# Fitting a nanobody to the PhiH1 repressor-like protein

This site on the PhiH1 repressor-like protein from Halobacteria asks a binder to handle charged, hydrophobic and backbone groups together. One target strand carries basic R57 near nonpolar L59, while acidic E68 and E69 sit on a helix and E23 and K86 lie in loops.

Target sequence: MRLSGDFMVICDERILEYLSENETGTPKQMEDSGLVRFSRSYITQRAKVLLNHGMLRHLGNGVYTLSEEGQQYLDGELDAATLEPKEE

Starting nanobody: EVQLVESGGGLVQPGGSLTLSCAASGFTFSDYDMAWYRQAPGKKRELVAFIFTSGRTIYMDSVKGRFTISRDNAKNSVYLQMNSLRAEDTAVYYCAALGRTSDEWSWGQGTLVTVSS

Computed backbone of the complex, before any changes:
């Protein structure tokens, strides 16, 4: 069972699931896949939030992948409520 | 201060092999994810291979099965074994480091790999 944080919304779950299945992805690729059914701009916004909470790594050129914490969250091994944002 | 020094680049024929090395200093190596990126003339720098502190790896599709990234925490080094080289692999290859709690990349100076007959 996933233990979500208060910062998280449904788009975040779809992003994490996409990256678990596809290893890497850009917001454009996520949008085009039909698996993350939100606008590209909203996906971009949420990917940055996930990055700032340590759930993603940014590999350059808008390409994201799961961090170890992001994978642990999906596996039910991490309580995302314990994650703090890097930017304030 | 983070320092990354690449070596092992050179001229190689198609189908050949090279091993790139990157010596790291100025940080706790085992706390950093490591990567190789490359940049061909007139193109953006792109990921080649990424290795997490756990040892989990990511490869770009065009190099899967041909390239292997590895790390040796005792020697503060990361390696890229490149086999079955092709002309499109010609680029400057950069070693890169990313801290687990940092958004900042550190980069080496690059080593040129030329694949030509």
């Amino acid at each position: 069972m996933r233990l979500s944080g208060d910062f998280m919304v449904i788009c975040d779950e779809r992003i994490l699931e996409y990256l678990s299945e596809n290893e890497t992805g850009t917001p454009k690729q996520m949008e085009d896949s039909g698996l993350v059914r939100f606008s590209r701009s909203y996906i971009t916004q949420r990917a940055k939030v996930l990055l700032n909470h340590g759930m993603l790594r940014h590999l350059g050129n808008g390409v994201y992948t799961l961090s170890e914490e992001g994978q642990q969250y999906l596996d039910g091994e991490l309580d995302a409520a314990t994650l703090e944002p890097k930017e304030e | 201060e983070v320092q990354l020094v690449e070596s092992g680049g050179g001229l190689v024929q198609p189908g050949g092999s090279l091993t790139l090395s990157c010596a790291a200093s100025g940080f706790t190596f085992s706390d950093y994810d490591m990567a190789w990126y490359r940049q061909a003339p007139g193109k953006k720098r792109e990921l080649v291979a990424f290795i997490f502190t756990s040892g989990r790896t990511i490869y770009m599709d065009s190099v899967k099965g041909r390239f292997t990234i590895s790390r040796d925490n005792a020697k503060n080094s990361v390696y890229l074994q490149m086999n079955s080289l092709r002309a499109e692999d010609t680029a400057v290859y950069y070693c890169a480091a990313l801290g687990r709690t940092s958004d900042e990349w550190s980069w080496g100076q690059g080593t040129l790999v030329t694949v030509s007959s």

All structures and binding outcomes here are computed, and none is measured. Numbering is sequential along each chain, with no antibody scheme. Each round makes a mutation in the template, the best nanobody so far.

## Round 1: W105Y

Nanobody W105, in CDR3, only grazes target H58. With tyrosine, predicted binding is much stronger, and W105Y enters the template. Y105 hydrogen-bonds to the H58 backbone, probably because its hydroxyl reaches a partner that the indole cannot.

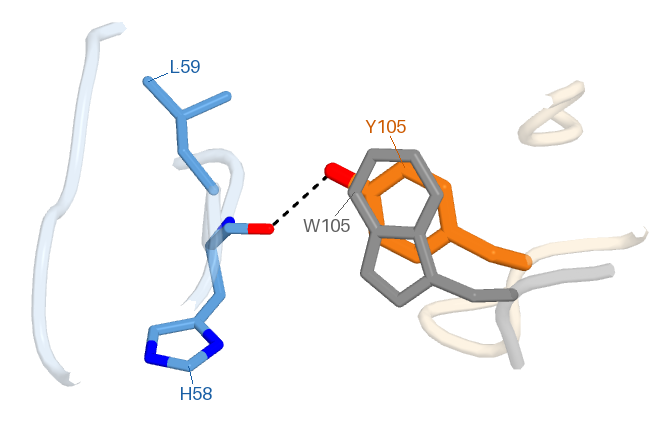
W105Y, with the old side chain gray, the new one orange, and target H58 and L59 blue. These views use one predicted model apiece and draw its polar contacts as dashes; only those that persist from model to model count as bonds in the text.

## Round 2: I58V

In CDR2, I58 rests against target E23 and T65. Valine comes out behind in the prediction, so isoleucine stays. V58 keeps E23 but loses T65, suggesting that the missing methyl group provides useful packing, which a new contact between nanobody F52 and target R57 does not replace.

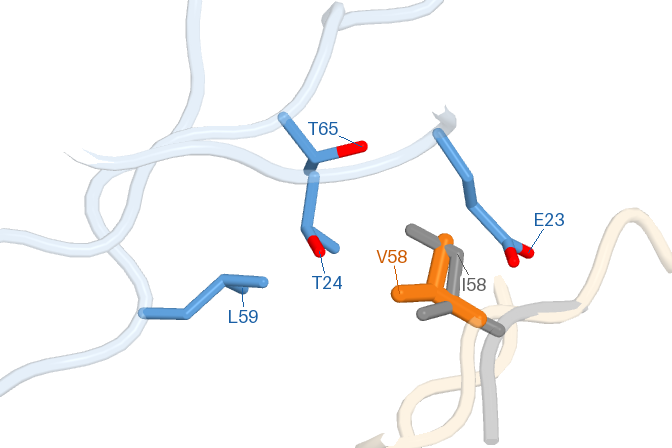
I58V beside target E23, T24, L59 and T65.

## Round 3: D103N

CDR3 residue D103 lies against target L51 and K86, forming a salt bridge with the lysine. Computed binding goes up with asparagine, and D103N joins W105Y in the template. N103 gives up K86 but still touches L51 and now hydrogen-bonds to its backbone. The likely advantage is that an amide can donate to a carbonyl, whereas a carboxylate cannot.

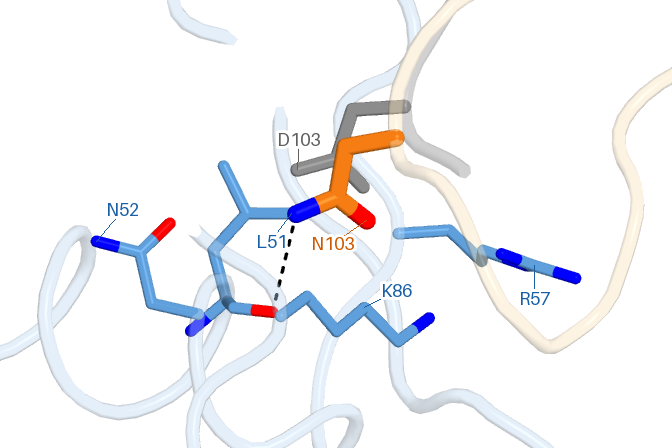
D103N with target L51, N52, R57 and K86.

## Round 4: R56N

R56 in CDR2 bonds to the backbone of target L66 and pairs with target E68. The asparagine variant is predicted to bind far more weakly and is dropped. N56 has no lasting contact, apparently being too short for either partner, and nanobody F52 also leaves E68.

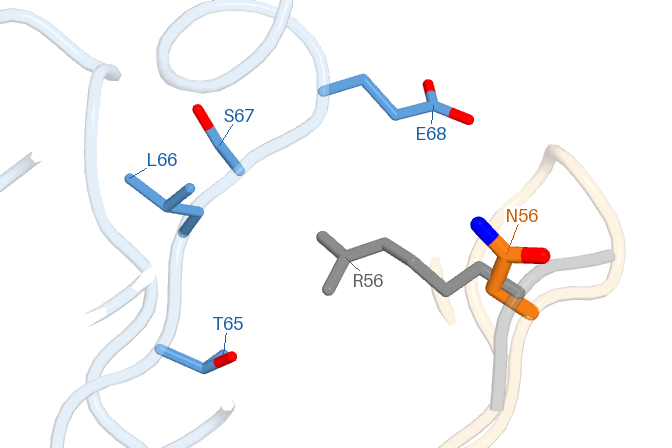
R56N near target T65, L66, S67 and E68.

## Round 5: S102Q

S102 in CDR3 just brushes target R57 and K86. With glutamine, computed binding goes down sharply, so serine remains. Q102 makes backbone hydrogen bonds with both, but nanobody N103 loses its bond to target L51. The longer residue may shift the loop.

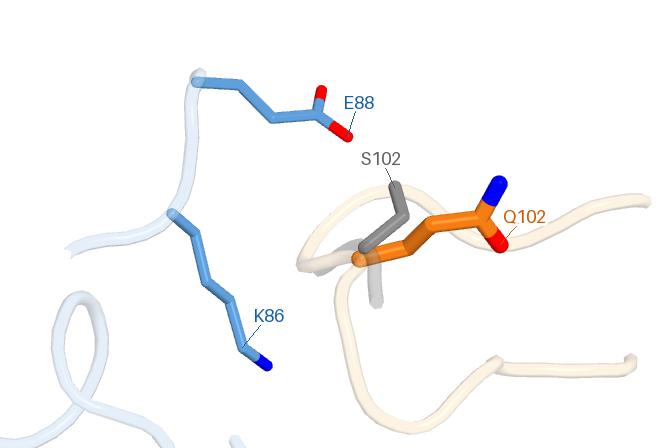
S102Q with target K86 and E88.

## Round 6: I58V

In the current template, I58 nestles among target E23, T24, L59 and T65. Predicted binding is weaker with valine, which is not kept. V58 only skims these residues, and nanobody L98 and G99 lose their hold on target R57. Looser packing is the probable cause.

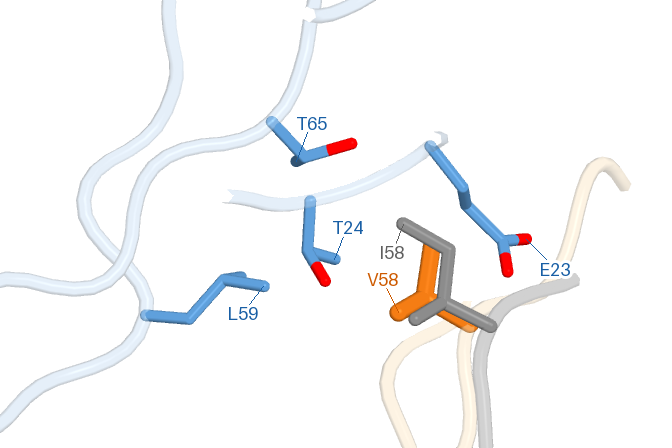
I58V among target E23, T24, L59 and T65.

## Round 7: L98W

L98 in CDR3 leans on target R57 and bonds to it through its own backbone. Tryptophan comes out far behind in the prediction and is discarded. W98 still touches R57, but the backbone bonds from nanobody positions 98 and 99 disappear, as though the bulky ring displaces the loop.

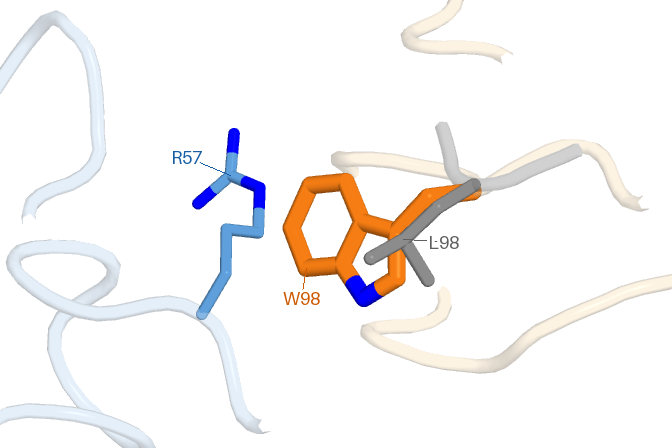
L98W next to target R57.

## Round 8: I58R

Arginine replaces the nanobody isoleucine that contacts target E23, T24, L59 and T65. Predicted binding is much weaker, and the template stands. R58 touches E23 and hydrogen-bonds to T65 and the target L66 backbone, while nanobody R56 loses its own L66 bond. The arginines may compete, and contacts gained elsewhere do not compensate.

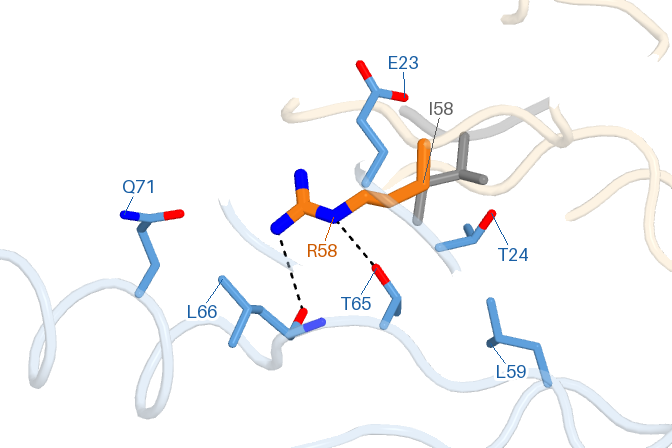
I58R with target E23, T24, L59, T65, L66 and Q71.

## Round 9: N103L

Nanobody N103 touches target L51 and bonds to its backbone. The leucine variant is predicted to bind more weakly and is set aside. L103 fits against target L51 and K86, but its side chain cannot hydrogen-bond, which suggests that packing alone is not enough here.

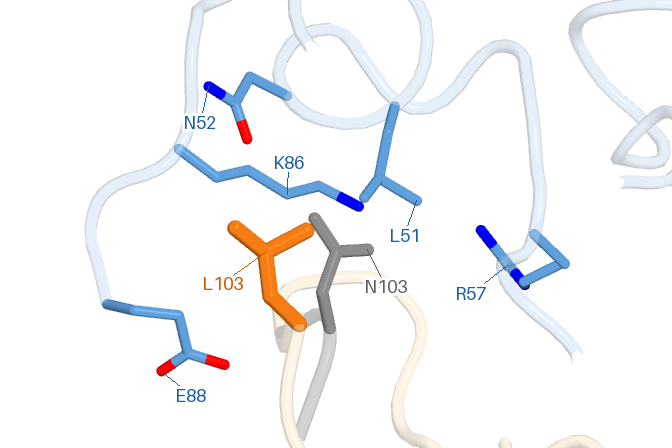
N103L beside target L51, N52, R57, K86 and E88.

## Round 10: I58H

Histidine takes the place of nanobody I58, amid target E23, T24, L59 and T65. Computed binding goes down steeply, so isoleucine is retained. The ring bonds to E23 and touches T24 but leaves L59 and T65. A flat, polar group seems to fill this space poorly.

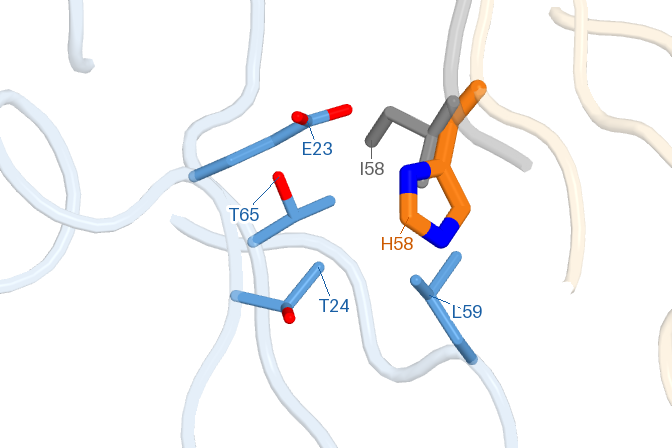
I58H facing target E23, T24, L59 and T65.

## Round 11: R100K

R100 in CDR3 forms a salt bridge with target E69. With lysine, predicted binding is essentially unchanged, and the template keeps arginine. K100 trades the bridge for a backbone hydrogen bond to target K86. Either the exchange is even or neither contact contributes much.

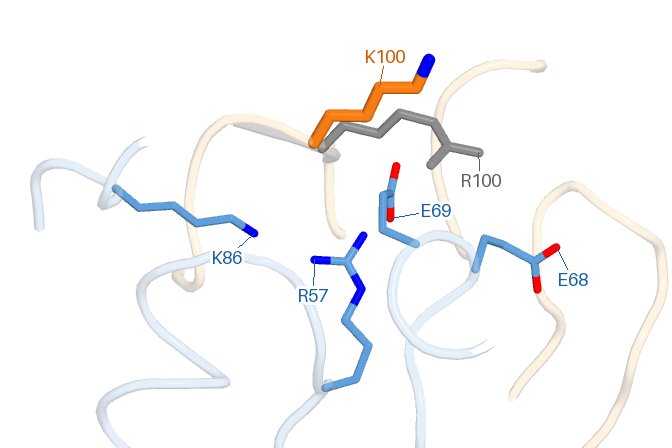
R100K with target R57, E68, E69 and K86.

## Round 12: S54D

S54 in CDR2 hydrogen-bonds to target E68. Aspartate comes out behind in the prediction and is not adopted. D54 sets a negative charge beside E68, and repulsion plausibly explains why nanobody F52 and R56 also lose that glutamate.

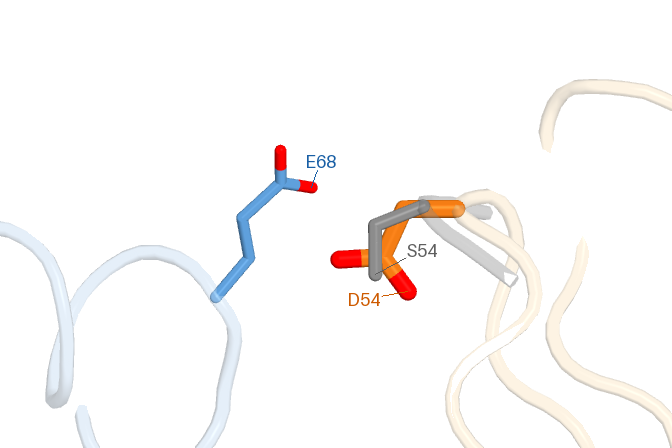
S54D next to target E68.

## Round 13: R56D

Nanobody R56 spans the target's L66 backbone and E68 side chain. On reversing its charge, predicted binding is far weaker, so arginine stays. D56 finds no stable partner, and nanobody F52 and S54 release E68. Like asparagine, aspartate probably lacks reach, and it may add repulsion.

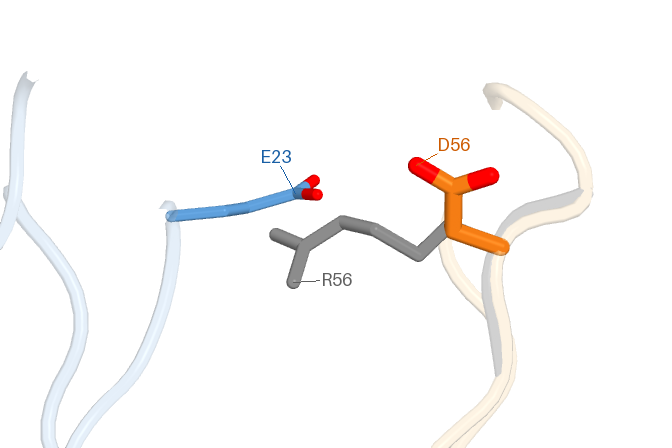
R56D with target E23, the old binder laid onto the new pose.

## Round 14: S102E

Nanobody S102 makes only glancing contact with target R57 and K86. Computed binding goes down with glutamate, leaving the template as it is. E102 hardly engages either basic residue, and nanobody N103 loses its bond to target L51. As with glutamine, extra length may disturb the loop.

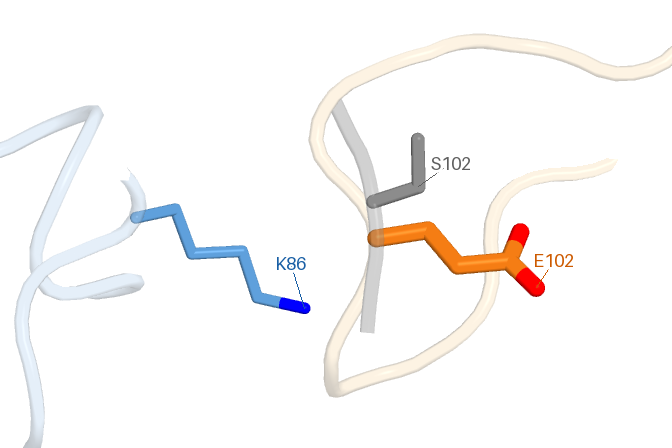
S102E near target K86.

## Round 15: Y105I

Nanobody Y105 bonds to the backbone of target H58. The isoleucine variant is predicted to bind much more weakly and is dropped. I105 makes no persistent contact, presumably because it has neither the length nor the hydroxyl of tyrosine.

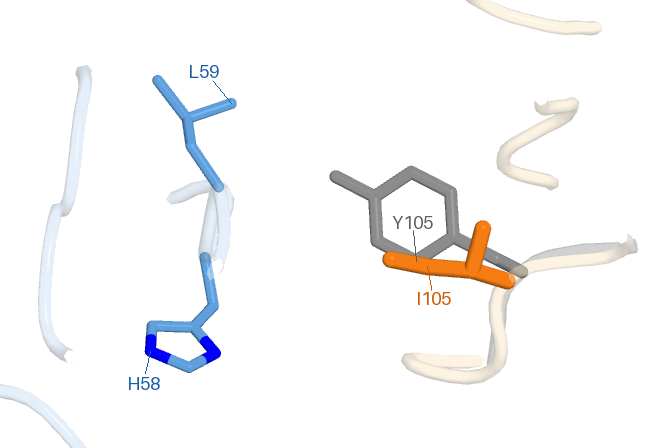
Y105I beside target H58 and L59.

## Round 16: N103G

Glycine removes the nanobody amide that touches target L51 and bonds to its backbone. It comes out far behind in the prediction, so asparagine remains. G103 merely grazes target K86, and CDR2 loses its contacts with target E68. Losing L51 altogether, perhaps with added flexibility, would explain a larger cost than with leucine.

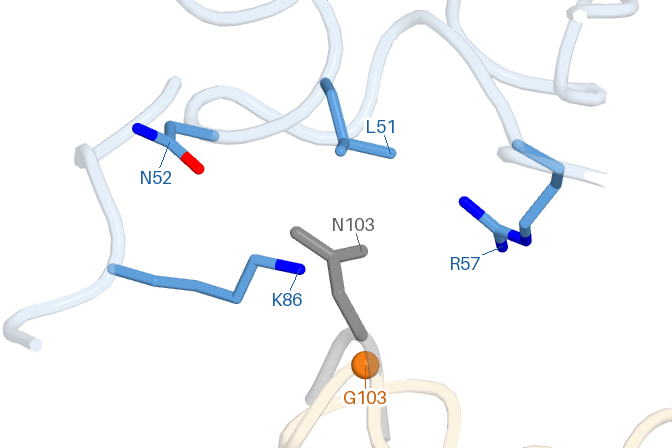
N103G with target L51, N52, R57 and K86.

## Round 17: I58N

Asparagine replaces nanobody I58 against target E23, T24, L59 and T65. Predicted binding is much weaker, and the mutation is not kept. N58 hydrogen-bonds to E23 but gives up the packing, again suggesting that nonpolar fit matters more here than polar bonds.

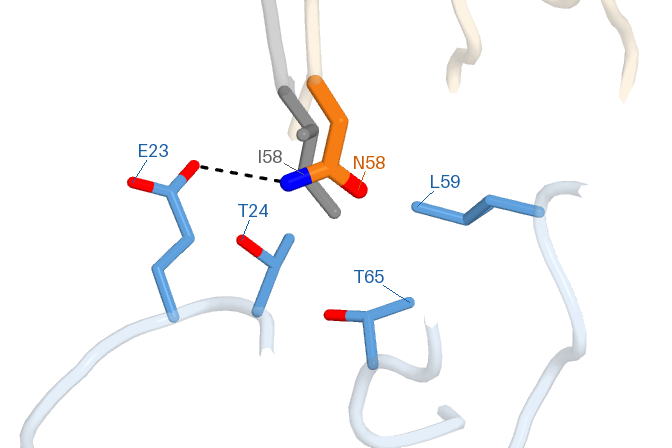
I58N among target E23, T24, L59 and T65.

## Round 18: Y105W

Nanobody Y105, bonded to the target H58 backbone, reverts to tryptophan. Computed binding goes down markedly, so tyrosine stays. W105 scarcely reaches H58, and contacts with target R57 and E68 are lost elsewhere, supporting the idea that the hydroxyl helps seat the nanobody.

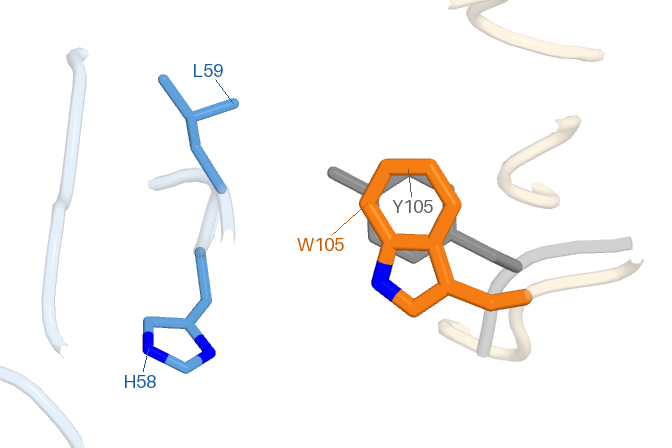
Y105W with target H58 and L59.

## The final design: W105Y+D103N

The best design carries W105Y+D103N. It is predicted to bind far more tightly than the starting nanobody, with a confidently modelled interface.

Final sequence: EVQLVESGGGLVQPGGSLTLSCAASGFTFSDYDMAWYRQAPGKKRELVAFIFTSGRTIYMDSVKGRFTISRDNAKNSVYLQMNSLRAEDTAVYYCAALGRTSNEYSWGQGTLVTVSS

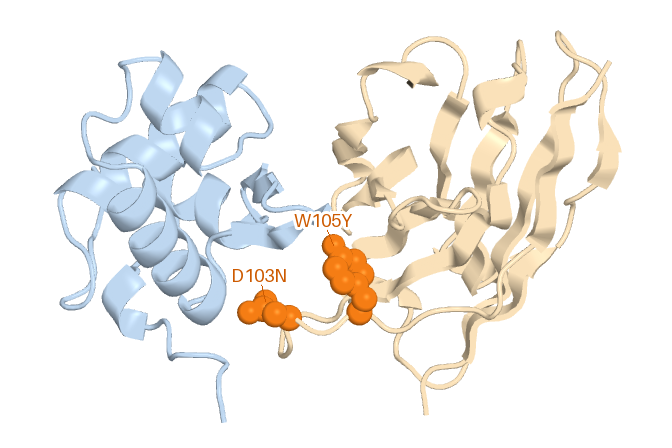
The final complex, with the target pale blue, the nanobody pale orange, and Y105 and N103 as orange spheres.

## What this target wants

The predictions favor side chains that reach the target's backbone: tyrosine at nanobody position 105 for H58, asparagine at 103 for L51, and arginine at 56 for L66. That arginine also holds target E68, alongside nanobody F52 and the neutral hydroxyl of S54. Position 58 does best with branched, nonpolar isoleucine.

Target R57 is held by nanobody D33 and the backbone of L98 and G99, while nanobody Y37, L47 and F50 cover target L59. Of these, only L98 is tested by mutation. Position 100 accepts arginine or lysine.

The predictions disfavor acids at nanobody positions 54 and 56, a short side chain at 56, smaller or polar replacements at 58, a bulky ring at 98 and longer residues at 102. They also favor keeping the bonds to the target's backbone intact, even where a substitution offers new contacts in exchange.